Design review of a nanobody against a DUF982 domain-containing protein

The starting design is a 121-residue nanobody that lies across a largely helical face of its target, a DUF982 domain-containing protein from Hyphomicrobiales. Every structure and binding effect here is a computed prediction, and none is measured.

Target sequence: MAEDHFEVVTIETDQPGRLANITNTRQAAERLTEKWPAAHKGALYRKAVKACVDHLRGKKDAGAVRKAFIGAAREADIFVREGRHFG

Starting nanobody: QVQLQESGGGLVQAGGSLRLSCTYSGQIGYFQVFGWFRQAPGKERETVATIDSDNSFTQYADAVKGRFTISRDNAKDTVYLEMNSLKPEDTAVYYCASLGMIEDGELSINWGQGTQVTVSS

Predicted complex (target, then binder):
Amino acid sequence: MAEDHFEVVTIETDQPGRLANITNTRQAAERLTEKWPAAHKGALYRKAVKACVDHLRGKKDAGAVRKAFIGAAREADIFVREGRHFG
Amino acid sequence: QVQLQESGGGLVQAGGSLRLSCTYSGQIGYFQVFGWFRQAPGKERETVATIDSDNSFTQYADAVKGRFTISRDNAKDTVYLEMNSLKPEDTAVYYCASLGMIEDGELSINWGQGTQVTVSS
Repeated sequence: MAEDHFEVVTIETDQPGRLANITNTRQAAERLTEKWPAAHKGALYRKAVKACVDHLRGKKDAGAVRKAFIGAAREADIFVREGRHFG
Repeated sequence: QVQLQESGGGLVQAGGSLRLSCTYSGQIGYFQVFGWFRQAPGKERETVATIDSDNSFTQYADAVKGRFTISRDNAKDTVYLEMNSLKPEDTAVYYCASLGMIEDGELSINWGQGTQVTVSS
């Protein structure tokens, strides 16, 4: 389900001093659409977009979205931390 | 470009039912998911239900499972949310949205204007 929570991923926002905590596909999708750094939409960004849509279509689980979203966040240089430390 | 228009909101007593409609128009060939979302005052917008545009696969938030039904009628370009056994905590502005990948690999989300549902005790 789109509200299936995954372990938190924390990213920087465009507001100084403000971080965003992402725990589900809806939050990830809104970030990828509305507030993503325009100059940093590369291959991993596109994989995260596909993962979000695939999850909503029942083709992938929430964990796949989380993994792809972390990749996109690192590509955009806005990744801060994972919630739990799993290497 | 996709335009979405919700209707069917209103005031209803707890235990009652409402049916929301979302009529869509424009270029819908890019969109792979339609959904209903809601936002109560002071809360983050949350997913209520989604439906795949091709095979009609549906998903529901746990809070509405068994009470709400999402469906669509392609002949009328309309997505529905049938809401039964309504509770005061279902009170929110309900938004219809379309979601999909567009030609450059970006995500497109198109939101309707929202329709108020108020469930009184």

Numbering runs sequentially along each chain, with no antibody scheme. The binder's CDR3 lays Met101, Leu107 and Ile109 over target Ala29, Thr33, Val49 and Lys50. Binder Val33 rests against target Leu56 and Arg57, and binder Asp52 and Asp54 form salt bridges with that arginine. The framework also takes part, with its Phe37 and Glu44 meeting target Arg26. Each step mutates the incumbent, the best binder design so far.

Grafting Val33 to Arg onto the starting design greatly loosens its predicted grip. This CDR1 valine lies against target Leu56 and Arg57, and the variant cannot be placed reliably. A long, positive side chain probably crowds the site and repels the target's arginine.

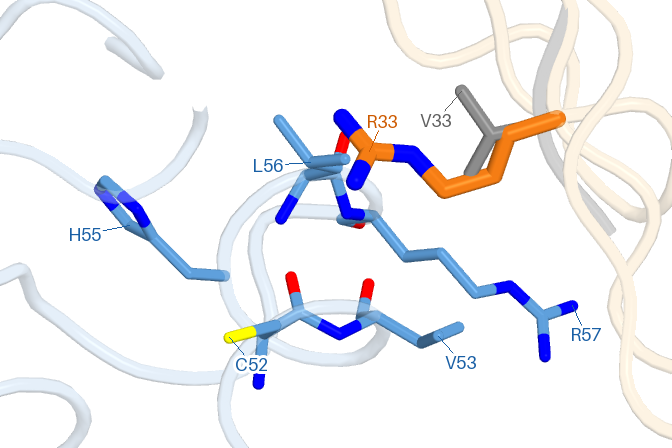
Val33 to Arg is overlaid on the earlier pose near target Leu56 and Arg57, with the old side chain gray, the new one orange and target residues blue. These views use one predicted model apiece and draw its polar contacts as dashes; only those that persist from model to model count as bonds in the text.

Benchmarked against the incumbent, Gly105 to Thr ranks about equally for predicted binding. The CDR3 glycine grazes target Tyr45, Arg46 and Val49, while threonine settles against Arg46. Gains and losses elsewhere may offset one another, and glycine stays.

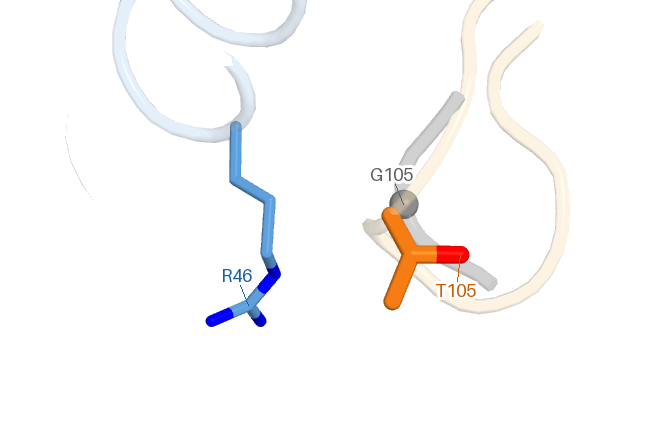
Gly105 to Thr is shown beside target Arg46.

The expected effect of Leu99 to Phe is stronger binding, and this variant becomes the incumbent. The CDR3 leucine only brushes target Leu56, whereas the ring rests on both Leu56 and Ala29, apparently filling a hydrophobic gap between them. Among other shifts, binder Thr50 gains a hydrogen bond to the target's Leu56 backbone, while a few contacts elsewhere drop away.

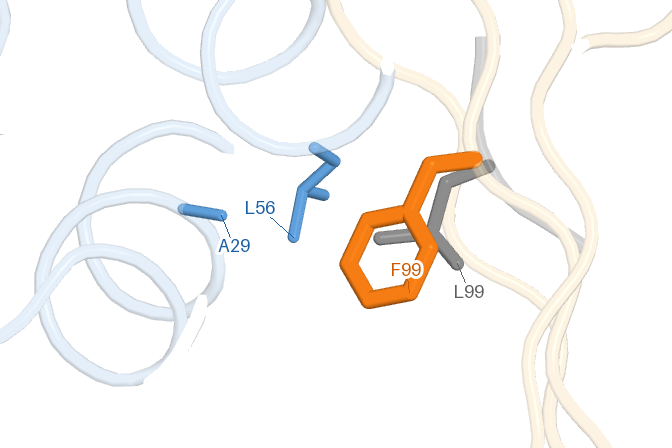
Leu99 to Phe is shown with target Ala29 and Leu56.

Grafting Phe57 to Tyr onto the incumbent leaves its modelled grip essentially unchanged. Either ring at this CDR2 position lies against target Gly58, and the added hydroxyl finds no partner on the target. Phenylalanine is retained.

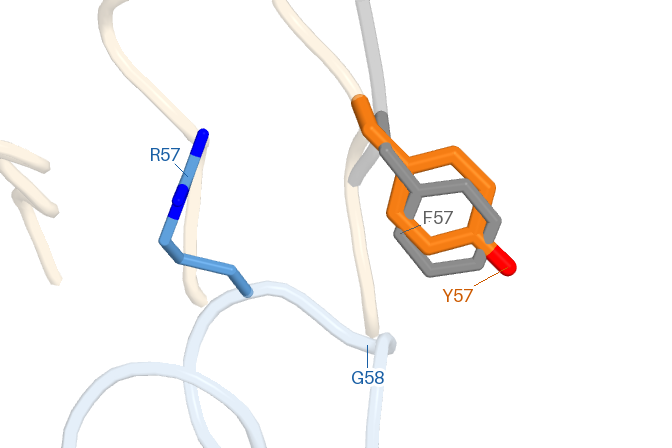
Phe57 to Tyr is shown near target Arg57 and Gly58.

Against the incumbent, Ile109 to Leu ranks higher for predicted binding and is carried forward. Both CDR3 side chains touch target Ala29, Glu30 and Thr33, so the contacts do not explain the gain. Moving the branch point away from the backbone may let the same volume fit the helix more comfortably.

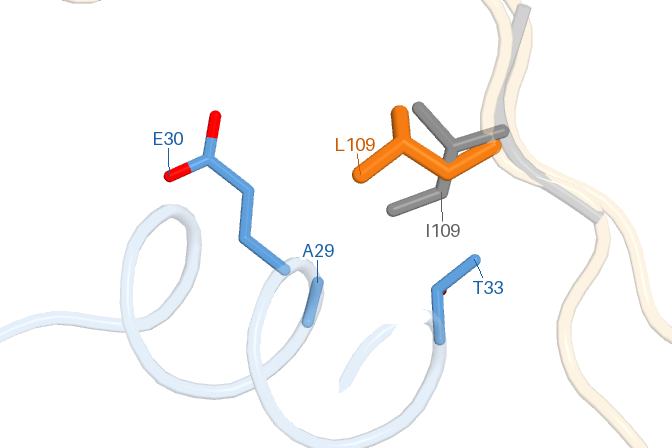
Ile109 to Leu is shown with target Ala29, Glu30 and Thr33.

The predicted effect of Asp52 to Ser is weaker binding. The CDR2 aspartate lies along target Arg57 and pairs with its charge, while serine scarcely reaches it. Binder Asp54 also loses its salt bridge to that arginine, and binder Gln59 its hydrogen bond to the target's His55 backbone. Lost charge pairing is the likeliest cause.

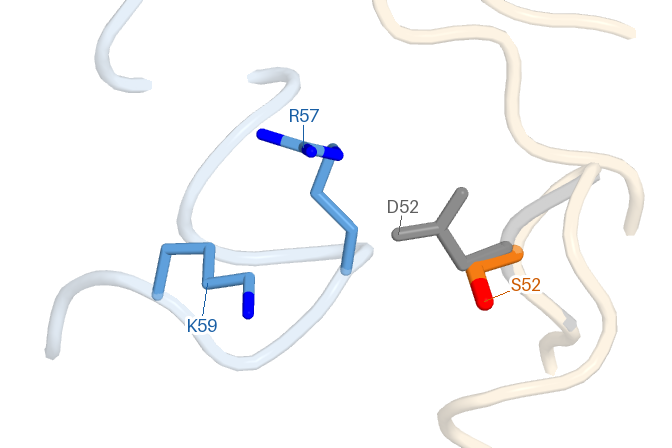
Asp52 to Ser is shown near target Arg57 and Lys59.

Grafting Gly105 to Tyr onto the incumbent sharply loosens its computed grip. Tyrosine leans on target Arg46, which glycine only skims, and binder Gln59 loses its hydrogen bond to target His55. Threonine reaches the same arginine without penalty, so the ring's bulk may be the difficulty, though the contacts hardly explain so large a drop.

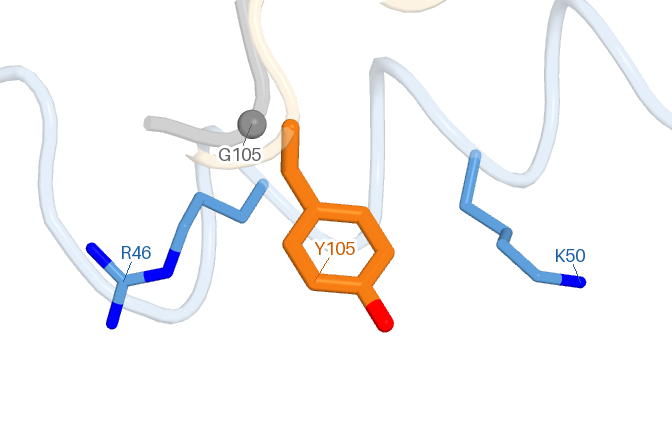
Gly105 to Tyr is shown with target Arg46 and Lys50.

Compared with the incumbent, Asp104 to Glu ranks far lower for predicted binding. This CDR3 aspartate has a backbone hydrogen bond with target Arg46, which dwindles to a glancing contact with glutamate. New contacts elsewhere do not compensate. Since the charge is preserved, the extra length may disturb the loop's shape.

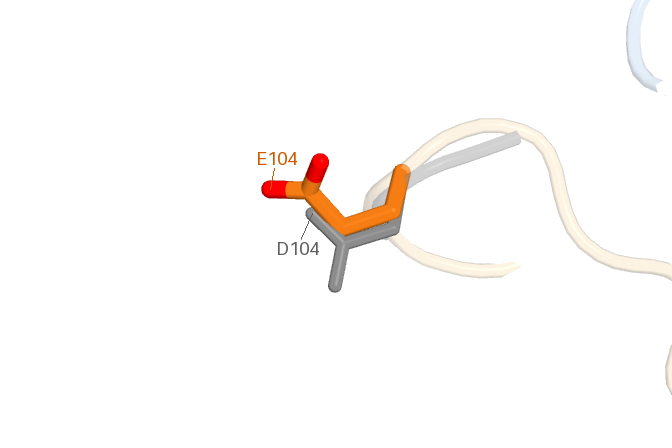
Asp104 to Glu is shown with no target residue near enough to draw.

The expected effect of Leu109 to Val is much weaker binding. Valine keeps target Ala29 and Thr33 but no longer reaches Glu30. It is shorter than leucine and branches beside the backbone like isoleucine, which suggests that both reach and shape matter here.

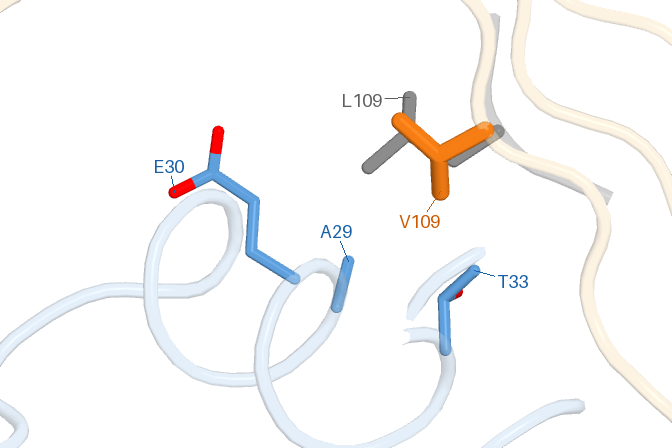
Leu109 to Val is shown beside target Ala29, Glu30 and Thr33.

Introducing Phe31 to Asn leaves the incumbent's predicted grip about the same. The CDR1 ring lies against target Lys50 and Arg57. Asparagine gives up the lysine but stays against the arginine and hydrogen-bonds to it, plausibly an even trade. The mutation is not kept.

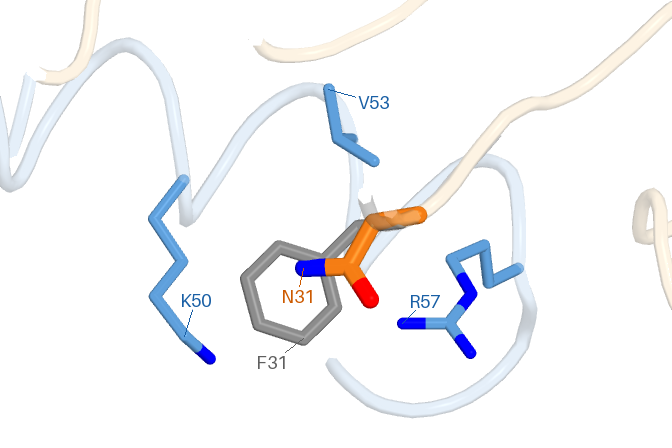
Phe31 to Asn is shown with target Lys50, Val53 and Arg57.

Benchmarked against the incumbent, Asp52 to Ala ranks lower for computed binding. Alanine still touches target Arg57 but cannot form the salt bridge. Binder Asp54 keeps its own bridge this time, which points to the charge at position 52 as valuable in itself.

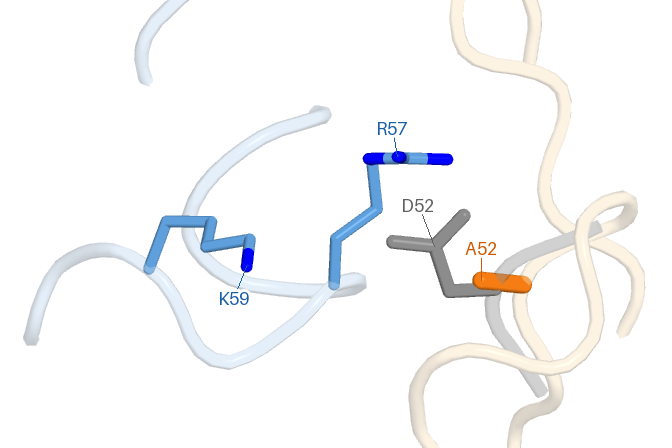
Asp52 to Ala is shown near target Arg57 and Lys59.

Phe99 to Tyr is predicted to make binding much weaker. The ring still meets target Ala29 and Leu56, so no lost contact accounts for the result. A plausible cause is that the hydroxyl enters a snug, nonpolar space, where it sheds water without gaining a hydrogen bond.

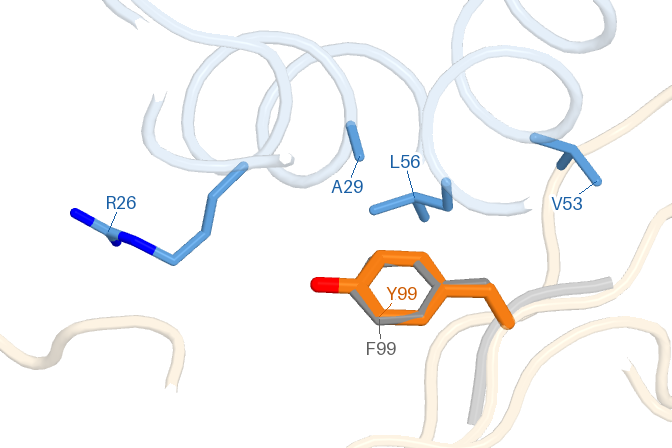
Phe99 to Tyr is shown among target Arg26, Ala29, Val53 and Leu56.

Grafting Leu109 to Tyr onto the incumbent greatly loosens its modelled grip. Leucine fits against target Ala29, Glu30 and Thr33, whereas the tyrosine variant yields no dependable binding arrangement. The ring is probably too large for the space beside this helix.

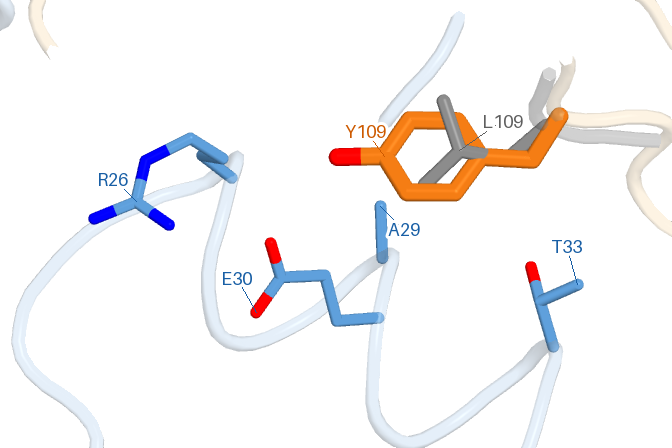
Leu109 to Tyr is shown with target Arg26, Ala29, Glu30 and Thr33.

Set against the incumbent, Asp52 to Gln ranks far lower for predicted binding. Glutamine touches target Arg57 and hydrogen-bonds to it, but the salt bridges from binder positions 52 and 54 both disappear. A neutral hydrogen bond seems a poor substitute, and the added length may explain why glutamine fares worse than serine or alanine.

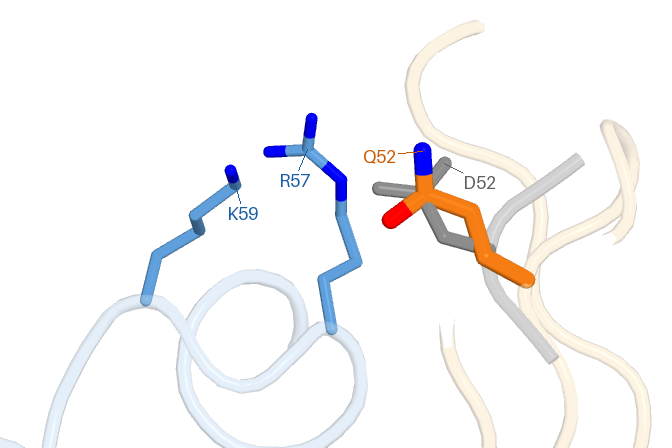
Asp52 to Gln is shown beside target Arg57 and Lys59.

With Leu107 to Met, binding is expected to be neither stronger nor weaker. The CDR3 leucine contacts target Ala29 and Val49. Methionine keeps both, adds target Leu32, Thr33, Cys52 and Val53, and makes a backbone hydrogen bond with target Tyr45. The wider reach brings no clear benefit, perhaps because ordering a flexible side chain has a cost, and leucine stays.

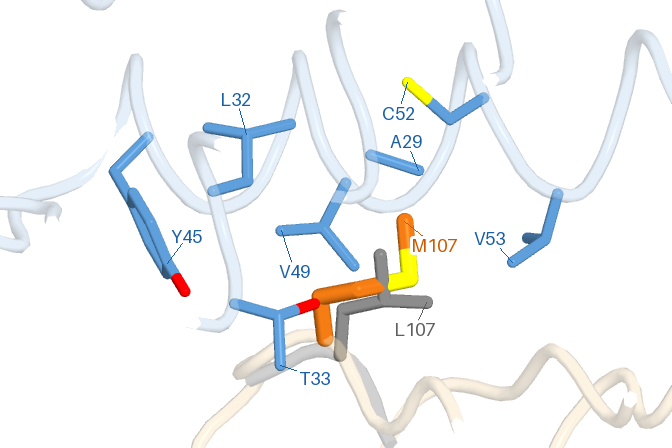
Leu107 to Met is shown among target Ala29, Leu32, Thr33, Tyr45, Val49, Cys52 and Val53.

Putting Gly105 to Pro into the incumbent severely loosens its predicted grip. Glycine sits lightly by target Tyr45, Arg46 and Val49, and the proline variant cannot be positioned with any certainty. Proline restricts the backbone and removes its amide hydrogen, which may prevent the turn CDR3 makes here.

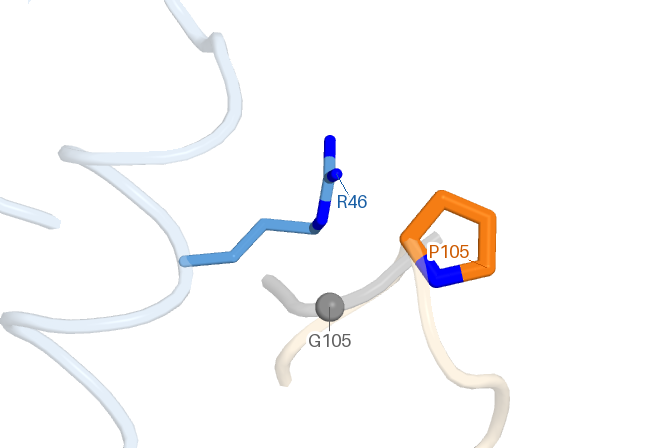
Gly105 to Pro is shown near target Arg46.

Benchmarked against the incumbent, Phe31 to Trp ranks far lower for modelled binding. Tryptophan keeps target Arg57 but exchanges Lys50 for Val53, and binder Glu44 loses its salt bridge with target Arg26. Since the smaller asparagine is tolerated, the larger ring may be nudging the whole binder out of position.

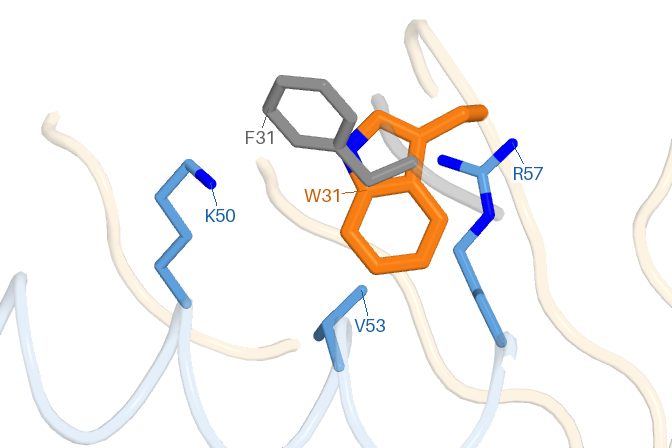
Phe31 to Trp is shown with target Lys50, Val53 and Arg57.

The computed effect of Phe99 to Ser is much weaker binding. Serine loses target Ala29 and keeps only a faint contact with Leu56, presumably leaving empty the hydrophobic space that the ring fills.

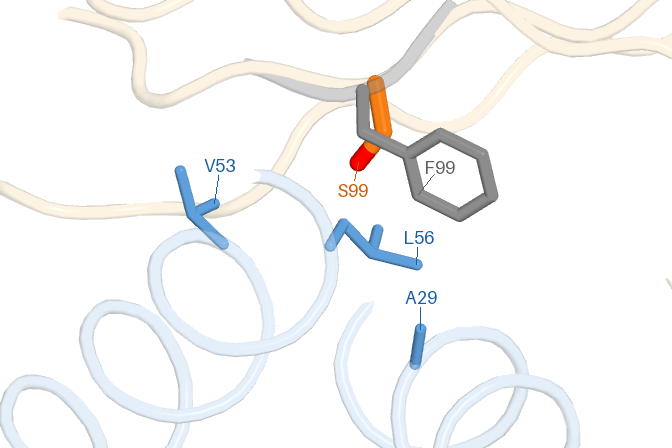
Phe99 to Ser is shown near target Ala29, Val53 and Leu56.

Grafting Gly100 to Ala onto the incumbent improves its predicted grip, and the mutation is kept. Both residues at this CDR3 position only graze target Val53, so the contacts offer no explanation. Alanine allows fewer backbone conformations than glycine and may steady the loop beside binder Phe99.

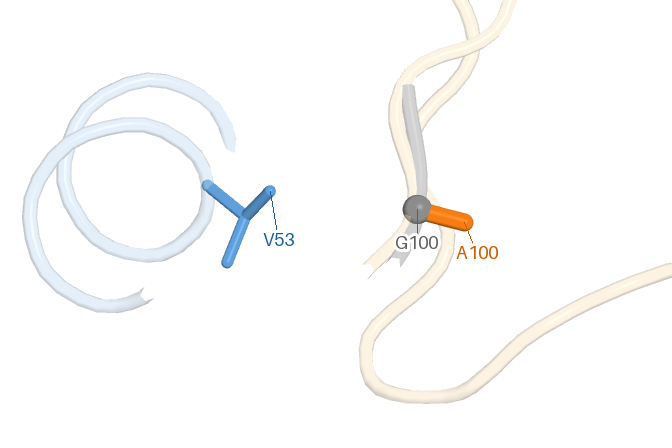
Gly100 to Ala is shown beside target Val53.

The best design overall carries Leu99 to Phe, Gly100 to Ala and Ile109 to Leu, all in CDR3. It ranks far above the starting design for predicted binding, and its interface is modelled with confidence.

Final nanobody: QVQLQESGGGLVQAGGSLRLSCTYSGQIGYFQVFGWFRQAPGKERETVATIDSDNSFTQYADAVKGRFTISRDNAKDTVYLEMNSLKPEDTAVYYCASFAMIEDGELSLNWGQGTQVTVSS

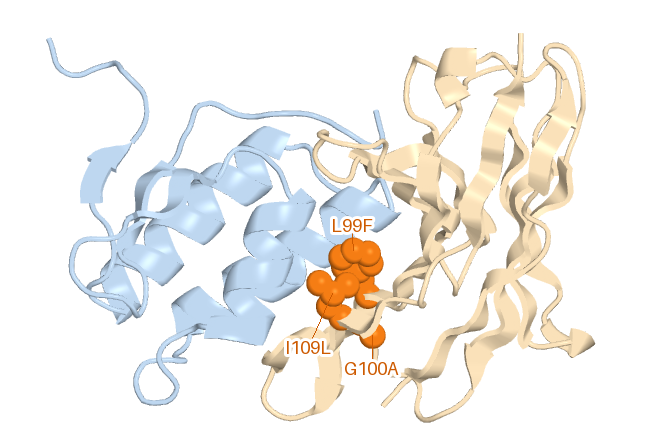
The final complex is shown with the target pale blue, the binder pale orange and the side chains that differ from the start as orange spheres.

For this target, the predictions favor closely fitted hydrophobic side chains in CDR3 together with negative charge in CDR2. They prefer phenylalanine at binder position 99 against target Ala29 and Leu56, leucine at binder position 109 against target Ala29 and Glu30, and alanine over glycine at binder position 100. Target Arg57 is best served by binder Asp52, with Asp54 and Val33 alongside, and target Arg46 by binder Asp104. The framework's Phe37, Glu44, Arg45 and Trp111 gather around target Arg26, though no step tests their contribution.

On the binder, the predictions tolerate asparagine at 31, tyrosine at 57, threonine at 105 and methionine at 107, without rewarding any of them. They disfavor a neutral residue at 52, arginine at 33, tryptophan at 31, glutamate at 104, tyrosine or proline at 105, a hydroxyl-bearing side chain at 99, and a side chain smaller or much larger than leucine at 109.